User: I want to learn what makes a binder better against a tetratricopeptide repeat protein from Nostoc, a helical repeat protein. The starting design is a 68-residue minibinder.
Target sequence: VAASLNNLANLYNSQGRYSEAEPLYIEALALTRQLLDEEHLNVESLSNLAQLYNSQGRYSEAEPLFIQALALRRKLLGEEHPNVGASLNDLALLYYSQGRYSEAEPLCVQALDICERQLGANHPNTVTVREGLAYLRDRLPPNPE
Starting binder sequence: SEEIKKKLEEKDKKYQKELKELKEELEEAKKEFAEGKISEEEFEAVKLRFRFFNFAFQAFQIRLKEYQ

Predicted starting complex, target first:
């Protein structure tokens, strides 16, 4: 049931029908939380809902979901998995969007480290993360006056 | 300066082209996965590439808008 709701929500989301996707993602997550089975919690639903909230500027609602998704991916896949790197970047983008650059930077550094070690320095994902980190560092405040 | 703005606009054109190419690649991967022509691991790799690109793209878009 939860997986079916997530799939339908994904369809609506891909069509730009965000107001229709949101309640389905919320219902999918509520079902897994009622069961209190965190090992079967749908990480994809967490990430999808967080990204929907982020696109709507609902940052305080997105943040705990991205944090939970990151923790679960670390547990399920290991701290060195490229999907963990992507979750770090998701959270970094959330902070970047809010102007919280000093909070975003260490997450992006961790993501780059994972990509360099797991994929190689010249891998497109590694190059892209490095570009994003550069944009982020351009926004870091110097020592303020 | 006008020179920096022009460089940002040129970079934006490159990012927009890459975004289009990645979206097309993602749609093709969805089709191939549904048909059993690629593995789940191969499909996940395409999705992952898009997720990493999205950060750099969105970070750049914020910078571009603020410079305009």
């Amino acid at each position: 049931v939860a997986a079916s709701l997530n799939n339908l929500a994904n369809l609506y989301n891909s069509q730009g029908r965000y107001s229709e996707a949101e309640p389905l993602y919320i219902e999918a997550l509520a079902l897994t939380r009622q069961l209190l089975d965190e090992e079967h919690l749908n990480v994809e639903s967490l990430s999808n809902l967080a990204q929907l909230y982020n696109s709507q500027g609902r940052y305080s609602e997105a943040e705990p979901l991205f944090i939970q998704a990151l923790a679960l991916r670390r547990k399920l896949l290991g701290e060195e998995h490229p999907n963990v790197g992507a979750s770090l970047n998701d959270l970094a983008l959330l902070y970047y969007s809010q102007g919280r650059y000093s909070e975003a930077e260490p997450l992006c550094v961790q993501a780059l480290d994972i990509c360099e070690r797991q994929l190689g320095a010249n891998h497109p994902n590694t190059v892209t993360v490095r570009e994003g980190l550069a944009y982020l560092r351009d926004r870091l405040p110097p020592n303020p006056e | 300066s006008e020179e920096i703005k022009k460089k940002l606009e040129e970079k934006d054109k490159k990012y927009q082209k890459e975004l289009k190419e990645l979206k097309e690649e993602l749609e093709e991967a969805k089709k191939e996965f549904a048909e059993g022509k690629i593995s789940e691991e191969e499909f996940e790799a395409v999705k992952l590439r898009f997720r990493f690109f999205n950060f750099a793209f969105q970070a750049f878009q914020i910078r571009l808008k603020e410079y305009q």
How does the start sit on the target?

Advisor: Mostly through its second helix. Binder F52 and F55 sit among target helices: F52 against G85, A86, N89, C115, N125 and V129, and F55 against N89, A92, L93, C108 and G132. Nearby, binder L48 covers target P82 and N83, while I62 rests on Y96 and S97. Charges frame this greasy strip: binder R51 pairs with target D90, though target R73 is also close, and R63 pairs with D138. From the first helix, binder K11 pairs with target E131, and Y15 hydrogen-bonds to E131 and Y135. In the loop after helix 2, binder E66 pairs with target R139. All of this, structures and binding outcomes alike, is computed; nothing here has been measured. Each variant is compared with the parent, the best design so far.

User: Start with I62K, which puts a charged chain near the end of helix 2. Is predicted binding to the target preserved, improved or reduced?

Advisor: Preserved, by the prediction, so the parent stays as it is. In the parent, binder I62 lies against target Y96 and S97. K62 keeps Y96 but loses S97, while binder F55 picks up a contact with Y96. A likely reason is that lysine's long carbon chain can still cover the tyrosine, so little greasy contact is lost.

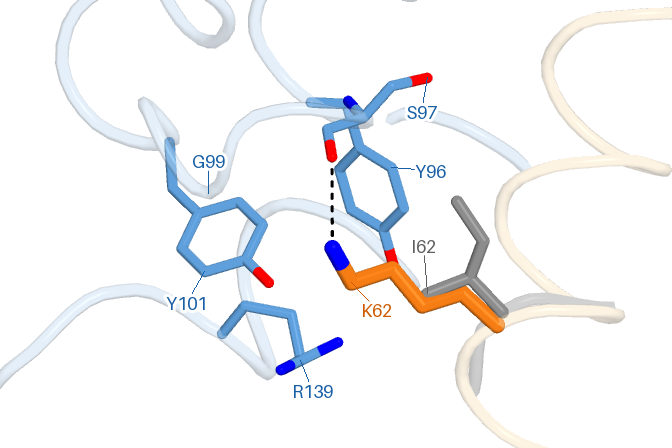
Close-up of I62K, with the old side chain in gray, the new one in orange and target residues including Y96 and S97 in blue. Each close-up shows one of several predicted models, with close polar atoms joined by dashes; some don't hold up in repeat predictions, and the text doesn't count them.

User: Next is A56G, which removes a small side chain in the middle of helix 2. Does it help or hurt?

Advisor: Neither, as modelled, and the parent is unchanged. Binder A56 only grazes target T128, G132 and Y135, and G56 grazes the same three. Nearby, binder F55 trades its contact with target A92 for one with V129. Glycine usually makes a helix more flexible, but no cost shows here, perhaps because the alanine offers so little contact to lose.

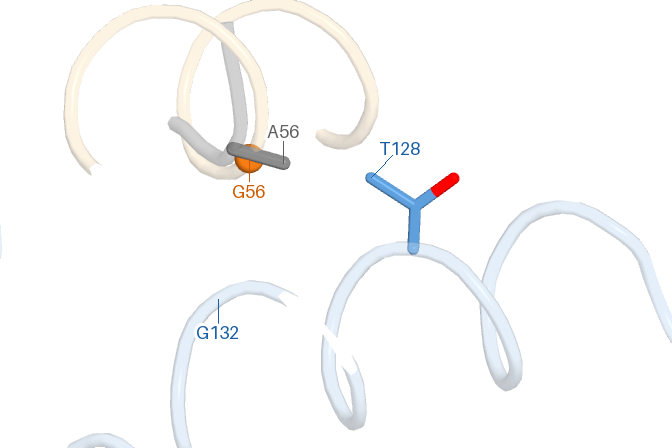
Close-up of A56G, with target residues T128 and G132.

User: Now a double variant, R49S+F52W. It shortens a charged residue and enlarges an aromatic one. Does it affect how the binder is predicted to bind?

Advisor: It seems to: predicted binding weakens, and the parent is kept. Binder R49 starts with only light contact to target P124 and N125, and S49 has no steady contact at all. W52 keeps every neighbor of F52 and adds target P82. The loss may therefore come from the missing arginine, from a tryptophan too large for its surroundings, or from both. This variant alone can't separate them.

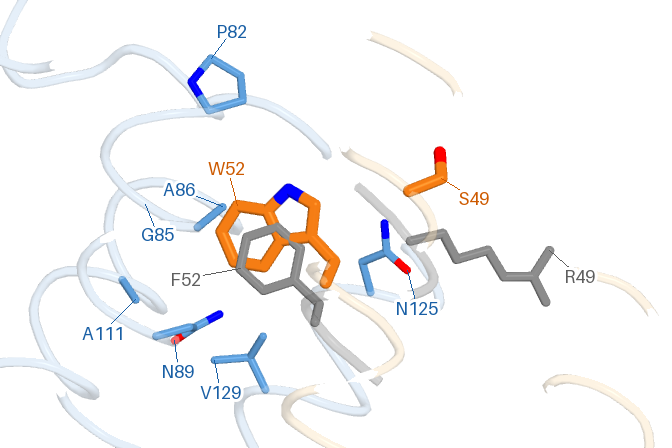
Close-up of R49S+F52W, with target residues including P82, A86, N125 and V129.

User: What about Q58K, which swaps a neutral polar side chain for a positive one? Is it likely to be harmful to binding?

Advisor: No, it is expected to be neutral, so the parent stands. Binder Q58 rests on target L93, and K58 does the same. Both side chains are long and flexible with polar ends, which probably explains why one can replace the other. The added charge finds no acidic partner on the target.

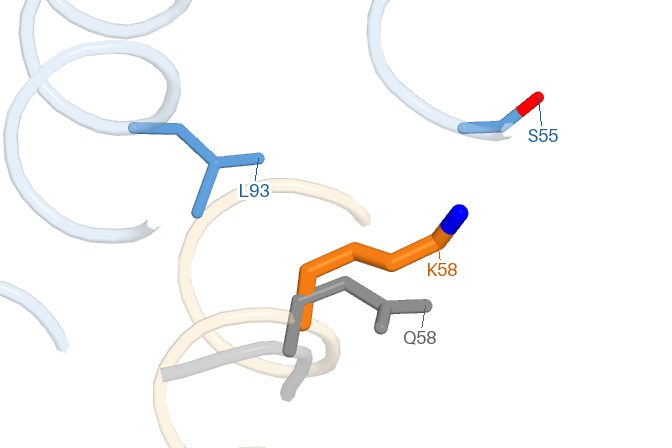
Close-up of Q58K, with target residues S55 and L93.

User: Then E66W, in the loop after helix 2. The glutamate there pairs with target R139. Is predicted binding preserved, improved or reduced when tryptophan replaces it?

Advisor: Improved, according to the prediction, so E66W is carried forward in the new parent. The contacts don't make the reason obvious. The salt bridge to target R139 disappears, and W66 only brushes target Y96 and Y101. Elsewhere, binder R51 gains a hydrogen bond to target S87, F52 reaches P82 and F53 reaches T128, but F52 loses N89, F55 loses A92 and the backbone of A59 loses its hydrogen bond to Y96. The safest inference is that the E66 salt bridge isn't essential.

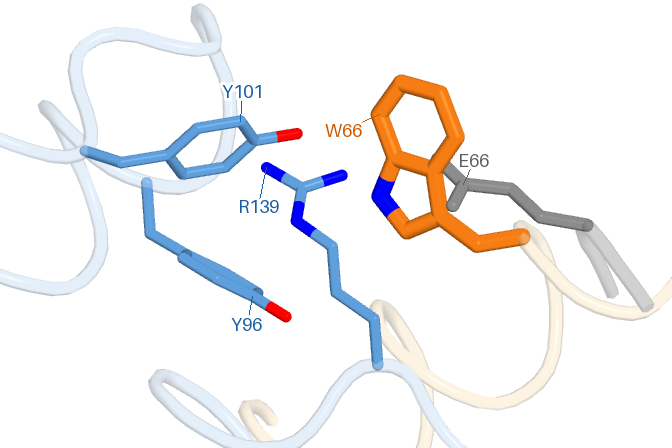
Close-up of E66W, with target residues Y96, Y101 and R139.

User: L8M exchanges one greasy side chain for another in helix 1. Does it help or hurt?

Advisor: Neither, in the model, and the parent with W66 remains. Neither binder L8 nor M8 holds a steady contact with the target. With similar greasy character and no interface role to disturb, a neutral result is what one would expect.

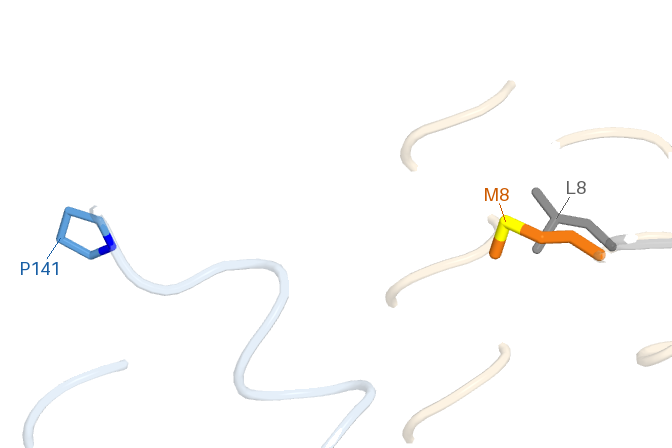
Close-up of L8M, with target residue P141.

User: K11I removes the positive charge that faces target E131. Does that affect how the binder is predicted to bind?

Advisor: It doesn't appear to, and the parent is kept. Binder K11 forms a salt bridge with target E131, whereas I11 just grazes Y135. Binder F53 also loses its contact with target T128. Since predicted binding holds without the charge pair, that salt bridge probably adds little here.

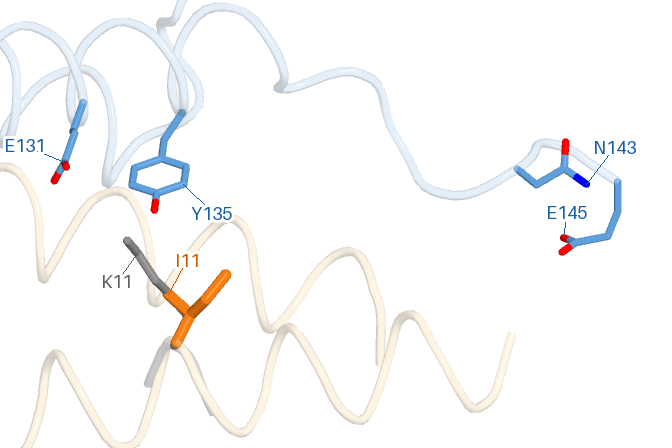
Close-up of K11I, with target residues E131, Y135, N143 and E145.

User: L48I changes only the shape of a greasy side chain, at the start of the contact strip on helix 2. Is it likely to be harmful?

Advisor: No, likely neutral by the prediction, so the parent doesn't change. Binder L48 covers target P82 and N83, and I48 covers the same pair. Leucine and isoleucine are equal in size and equally greasy, which fits the result. The contact between binder F53 and target T128 is lost again, with no visible penalty.

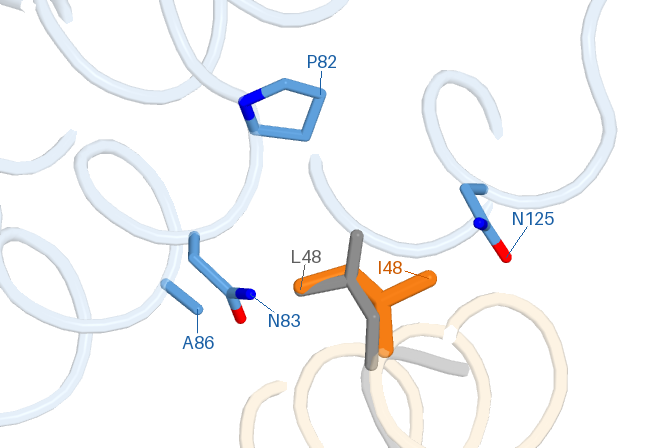
Close-up of L48I, with target residues P82, N83, A86 and N125.

User: Now K11I returns alongside a new swap, as K11I+F55L. Is predicted binding preserved, improved or reduced?

Advisor: Reduced, and by a wide margin in the prediction; the parent stays. In that parent, binder F55 touches target N89, L93, C108, V129 and G132. The variant has no reliable predicted placement on the target, so its new contacts can't be read. K11I is neutral alone in this same parent, which points to F55L, or to the two swaps together. Leucine is smaller than phenylalanine and has no aromatic ring, so it may fill this central spot poorly.

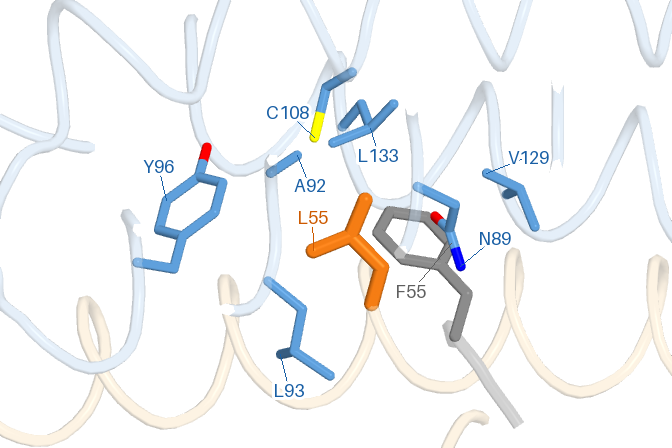
Close-up of F55L from the K11I+F55L variant, with target residues including L93, C108 and V129.

User: A59I+W66P enlarges a small residue on helix 2 and puts proline in the loop. Does the pair help or hurt?

Advisor: It helps, as predicted, and both swaps pass into the new parent. Binder A59 touches only target G132 beforehand, while I59 reaches L93, Y96, Y135 and L136. W66 brushes target Y96 and Y101, but P66 has no steady contact. Some contacts go as well: R51 with S87, F52 with P82 and F55 with V129. The larger greasy surface at 59 is a plausible source of the gain, but the swaps arrive together, so proline's share is unknown.

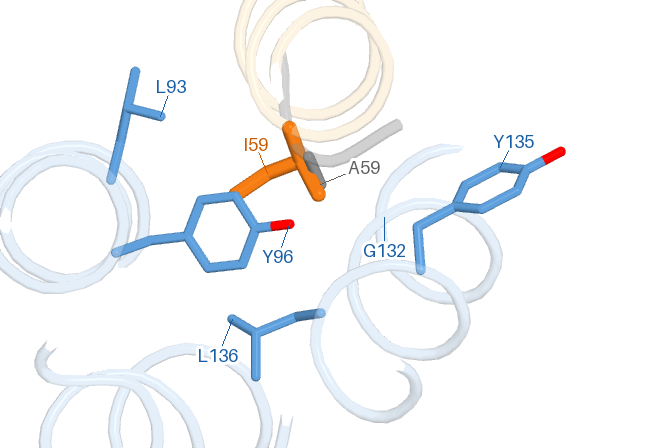
Close-up of A59I from the A59I+W66P variant, with target residues L93, Y96, G132, Y135 and L136.

User: K11E+R51Y changes two positively charged residues. Does it affect how the binder is predicted to bind?

Advisor: It seems to: predicted binding weakens greatly, and the parent is retained. In the parent, binder K11 pairs with target E131, and R51 pairs with D90 while lying against A86. E11 would bring a negative charge toward the negative E131, and Y51 can't replace the salt bridge to D90. Either change could plausibly hurt, but the pair doesn't show which matters more. The variant also lacks a dependable predicted pose, so no new contacts can be cited.

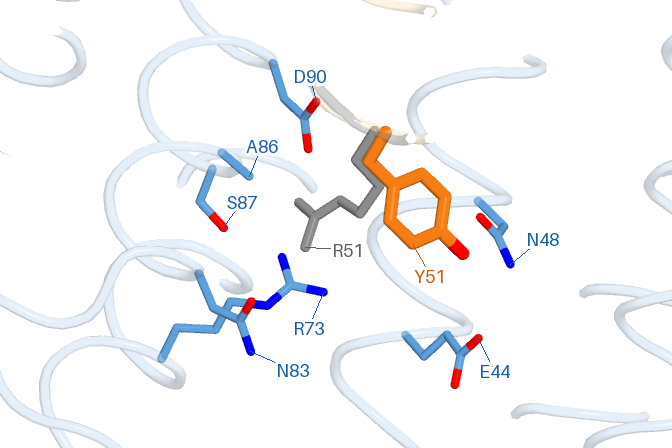
Close-up of R51Y from the K11E+R51Y variant, laid onto the earlier design's pose, with target residues including R73, A86, S87 and D90.

User: F52Y adds a hydroxyl to an aromatic ring in the greasy strip. Is it likely to be harmful?

Advisor: No, likely neutral in the model, so F52 stays in the parent. Y52 keeps the contacts of F52 with target G85, A86, C115, N125 and V129, and its side chain adds hydrogen bonds to the backbone of P82 and A86. Those new bonds bring no predicted gain. Perhaps they merely repay the cost of burying a polar group.

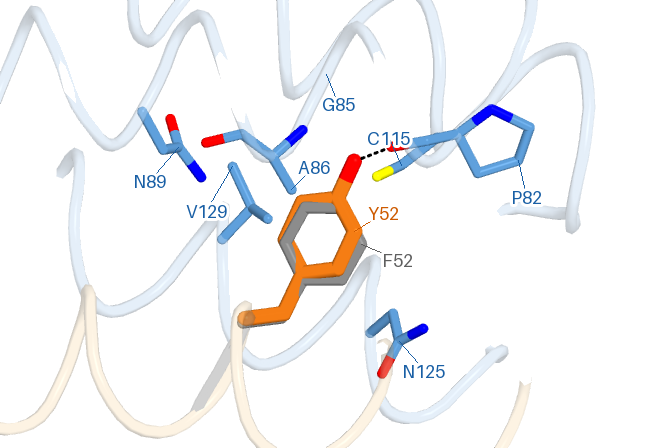
Close-up of F52Y, with target residues including P82, A86, N125 and V129.

User: L48W puts a much larger aromatic side chain over target P82 and N83. Is predicted binding preserved, improved or reduced?

Advisor: Reduced, and heavily, by the prediction; the parent keeps L48. The contacts don't explain it: W48 still covers target P82 and N83 and even gains a hydrogen bond to N83. Size is one possible reason, since the similarly sized isoleucine is tolerated here, but the contacts show no clash.

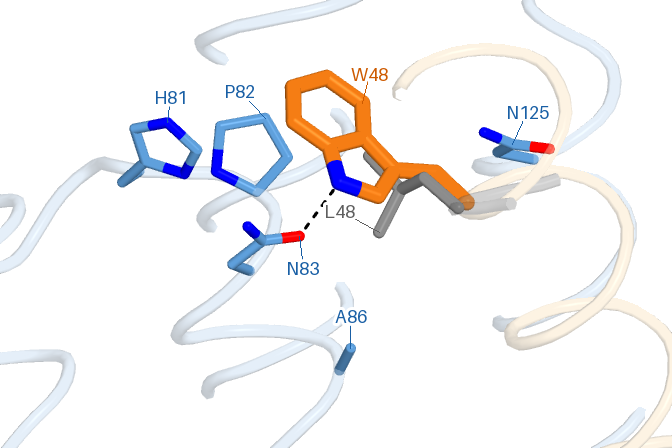
Close-up of L48W, with target residues H81, P82, N83, A86 and N125.

User: I59Y tests an aromatic, partly polar residue where the parent has isoleucine. Does it help or hurt?

Advisor: It hurts, with a large predicted loss, so I59 remains. Y59 still touches target L93, Y96 and Y135, adds G132 and hydrogen-bonds to the backbone of L93, but it gives up L136. The surroundings shift too: binder F55 loses L93 and C108 while gaining D90, and K11 loses its salt bridge to E131. Since K11I is tolerated in an earlier parent, the disturbance around F55 looks the more telling. Tyrosine may simply be too bulky here.

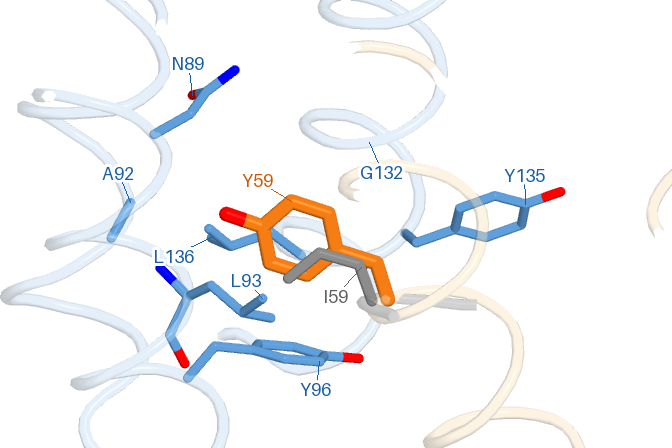
Close-up of I59Y, with target residues including L93, Y96, Y135 and L136.

User: R49I replaces a positive side chain with a greasy one. Does it affect how the binder is predicted to bind?

Advisor: It seems to: predicted binding weakens, and the parent keeps its arginine. Binder R49 now lies against target P124 and hydrogen-bonds to T128, while I49 only skims N125. Isoleucine can't form that side-chain hydrogen bond, which probably contributes to the loss. The result also makes R49S a credible contributor to the earlier weak double variant, though it doesn't clear F52W.

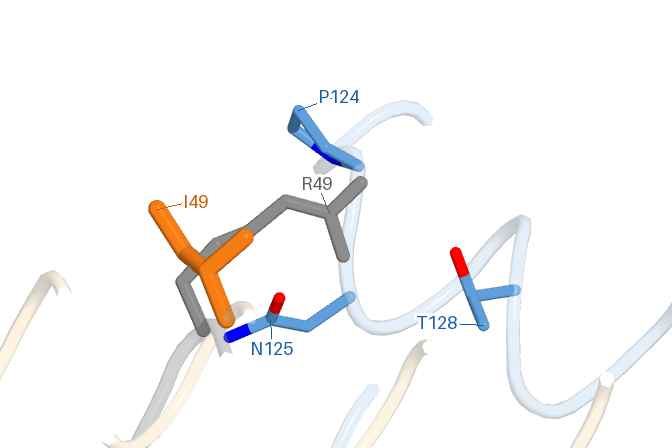
Close-up of R49I, with target residues P124, N125 and T128.

User: I59S tries a small polar residue at 59. Is it likely to be harmful?

Advisor: Yes, likely harmful by the prediction, so I59 stays in the parent. S59 keeps target Y96 and Y135 and adds G132, but loses the greasy residues L93 and L136. Its backbone hydrogen-bonds to Y96, and binder Y15 gains a hydrogen bond to Y135, yet neither makes up the difference. The likely reason is that serine is too small and polar to replace isoleucine's greasy contact.

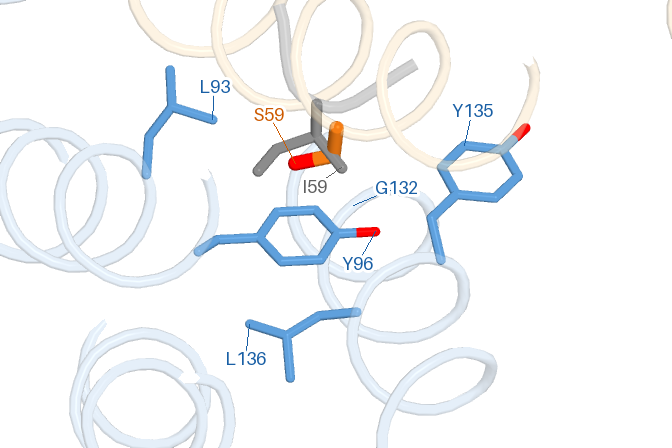
Close-up of I59S, with target residues L93, Y96, G132, Y135 and L136.

User: F55W puts a larger aromatic residue at the center of the strip. Is predicted binding preserved, improved or reduced?

Advisor: Improved, as modelled, so W55 enters the parent. It keeps F55's contacts with target N89, L93, C108 and G132, adds V129, and its side chain hydrogen-bonds to the backbone of N89. Binder F53 and A56 both lose contact with target T128. Tryptophan's larger aromatic surface, plus a polar group that finds a partner, probably accounts for the gain.

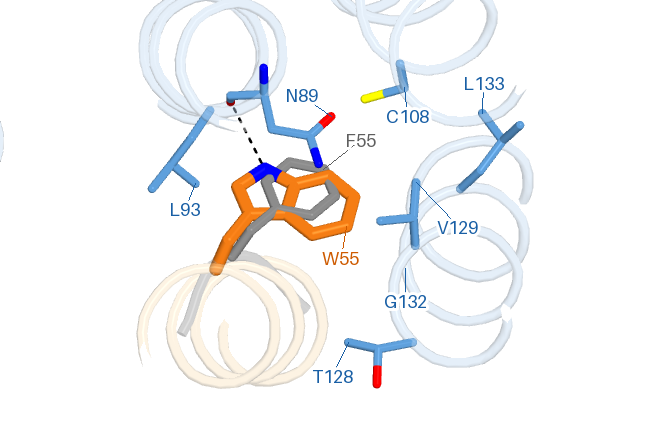
Close-up of F55W, with target residues including N89, L93, C108, V129 and G132.

User: Which design stands at the end, and what does this target want from a binder?

Advisor: The best design is the start plus F55W, A59I and E66P, and its predicted binding is far better than the start's.
Final binder sequence: SEEIKKKLEEKDKKYQKELKELKEELEEAKKEFAEGKISEEEFEAVKLRFRFFNWAFQIFQIRLKPYQ

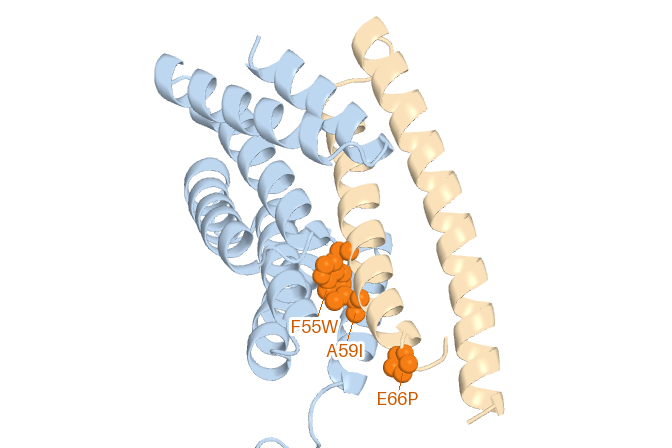
The whole final complex, with the target in pale blue, the binder in pale orange and the side chains that differ from the start as orange spheres.

User: And the general lessons?

Advisor: The predictions favor a greasy strip along helix 2, with polar anchors beside it. At 55, they favor a large aromatic: tryptophan beats phenylalanine, and leucine is the probable culprit in a failed pair. At 59, isoleucine suits the patch formed by target L93, Y96, Y135 and L136; serine gives up too much, and tyrosine fares worse still. At 52, phenylalanine and tyrosine serve equally well, while tryptophan is unproven because it was tried only alongside R49S. At 48, leucine or isoleucine works, and tryptophan is best avoided.

Arginine is favored at 49, near target P124, N125 and T128. Keeping it at 51, facing D90, is prudent, though R51Y was tested only together with K11E. Position 11 tolerates losing its positive charge, but a negative one facing target E131 is a risk that remains unisolated. Positions 58 and 62 accept lysine, and 56 accepts glycine, so they offer room for other needs. At 66, the original salt bridge is dispensable, but proline's own effect is unknown.

Above all, extra contacts don't guarantee a gain. W48 and Y59 both add hydrogen bonds and still fare much worse in the predictions, so a side chain's fit matters as much as the number of partners it finds.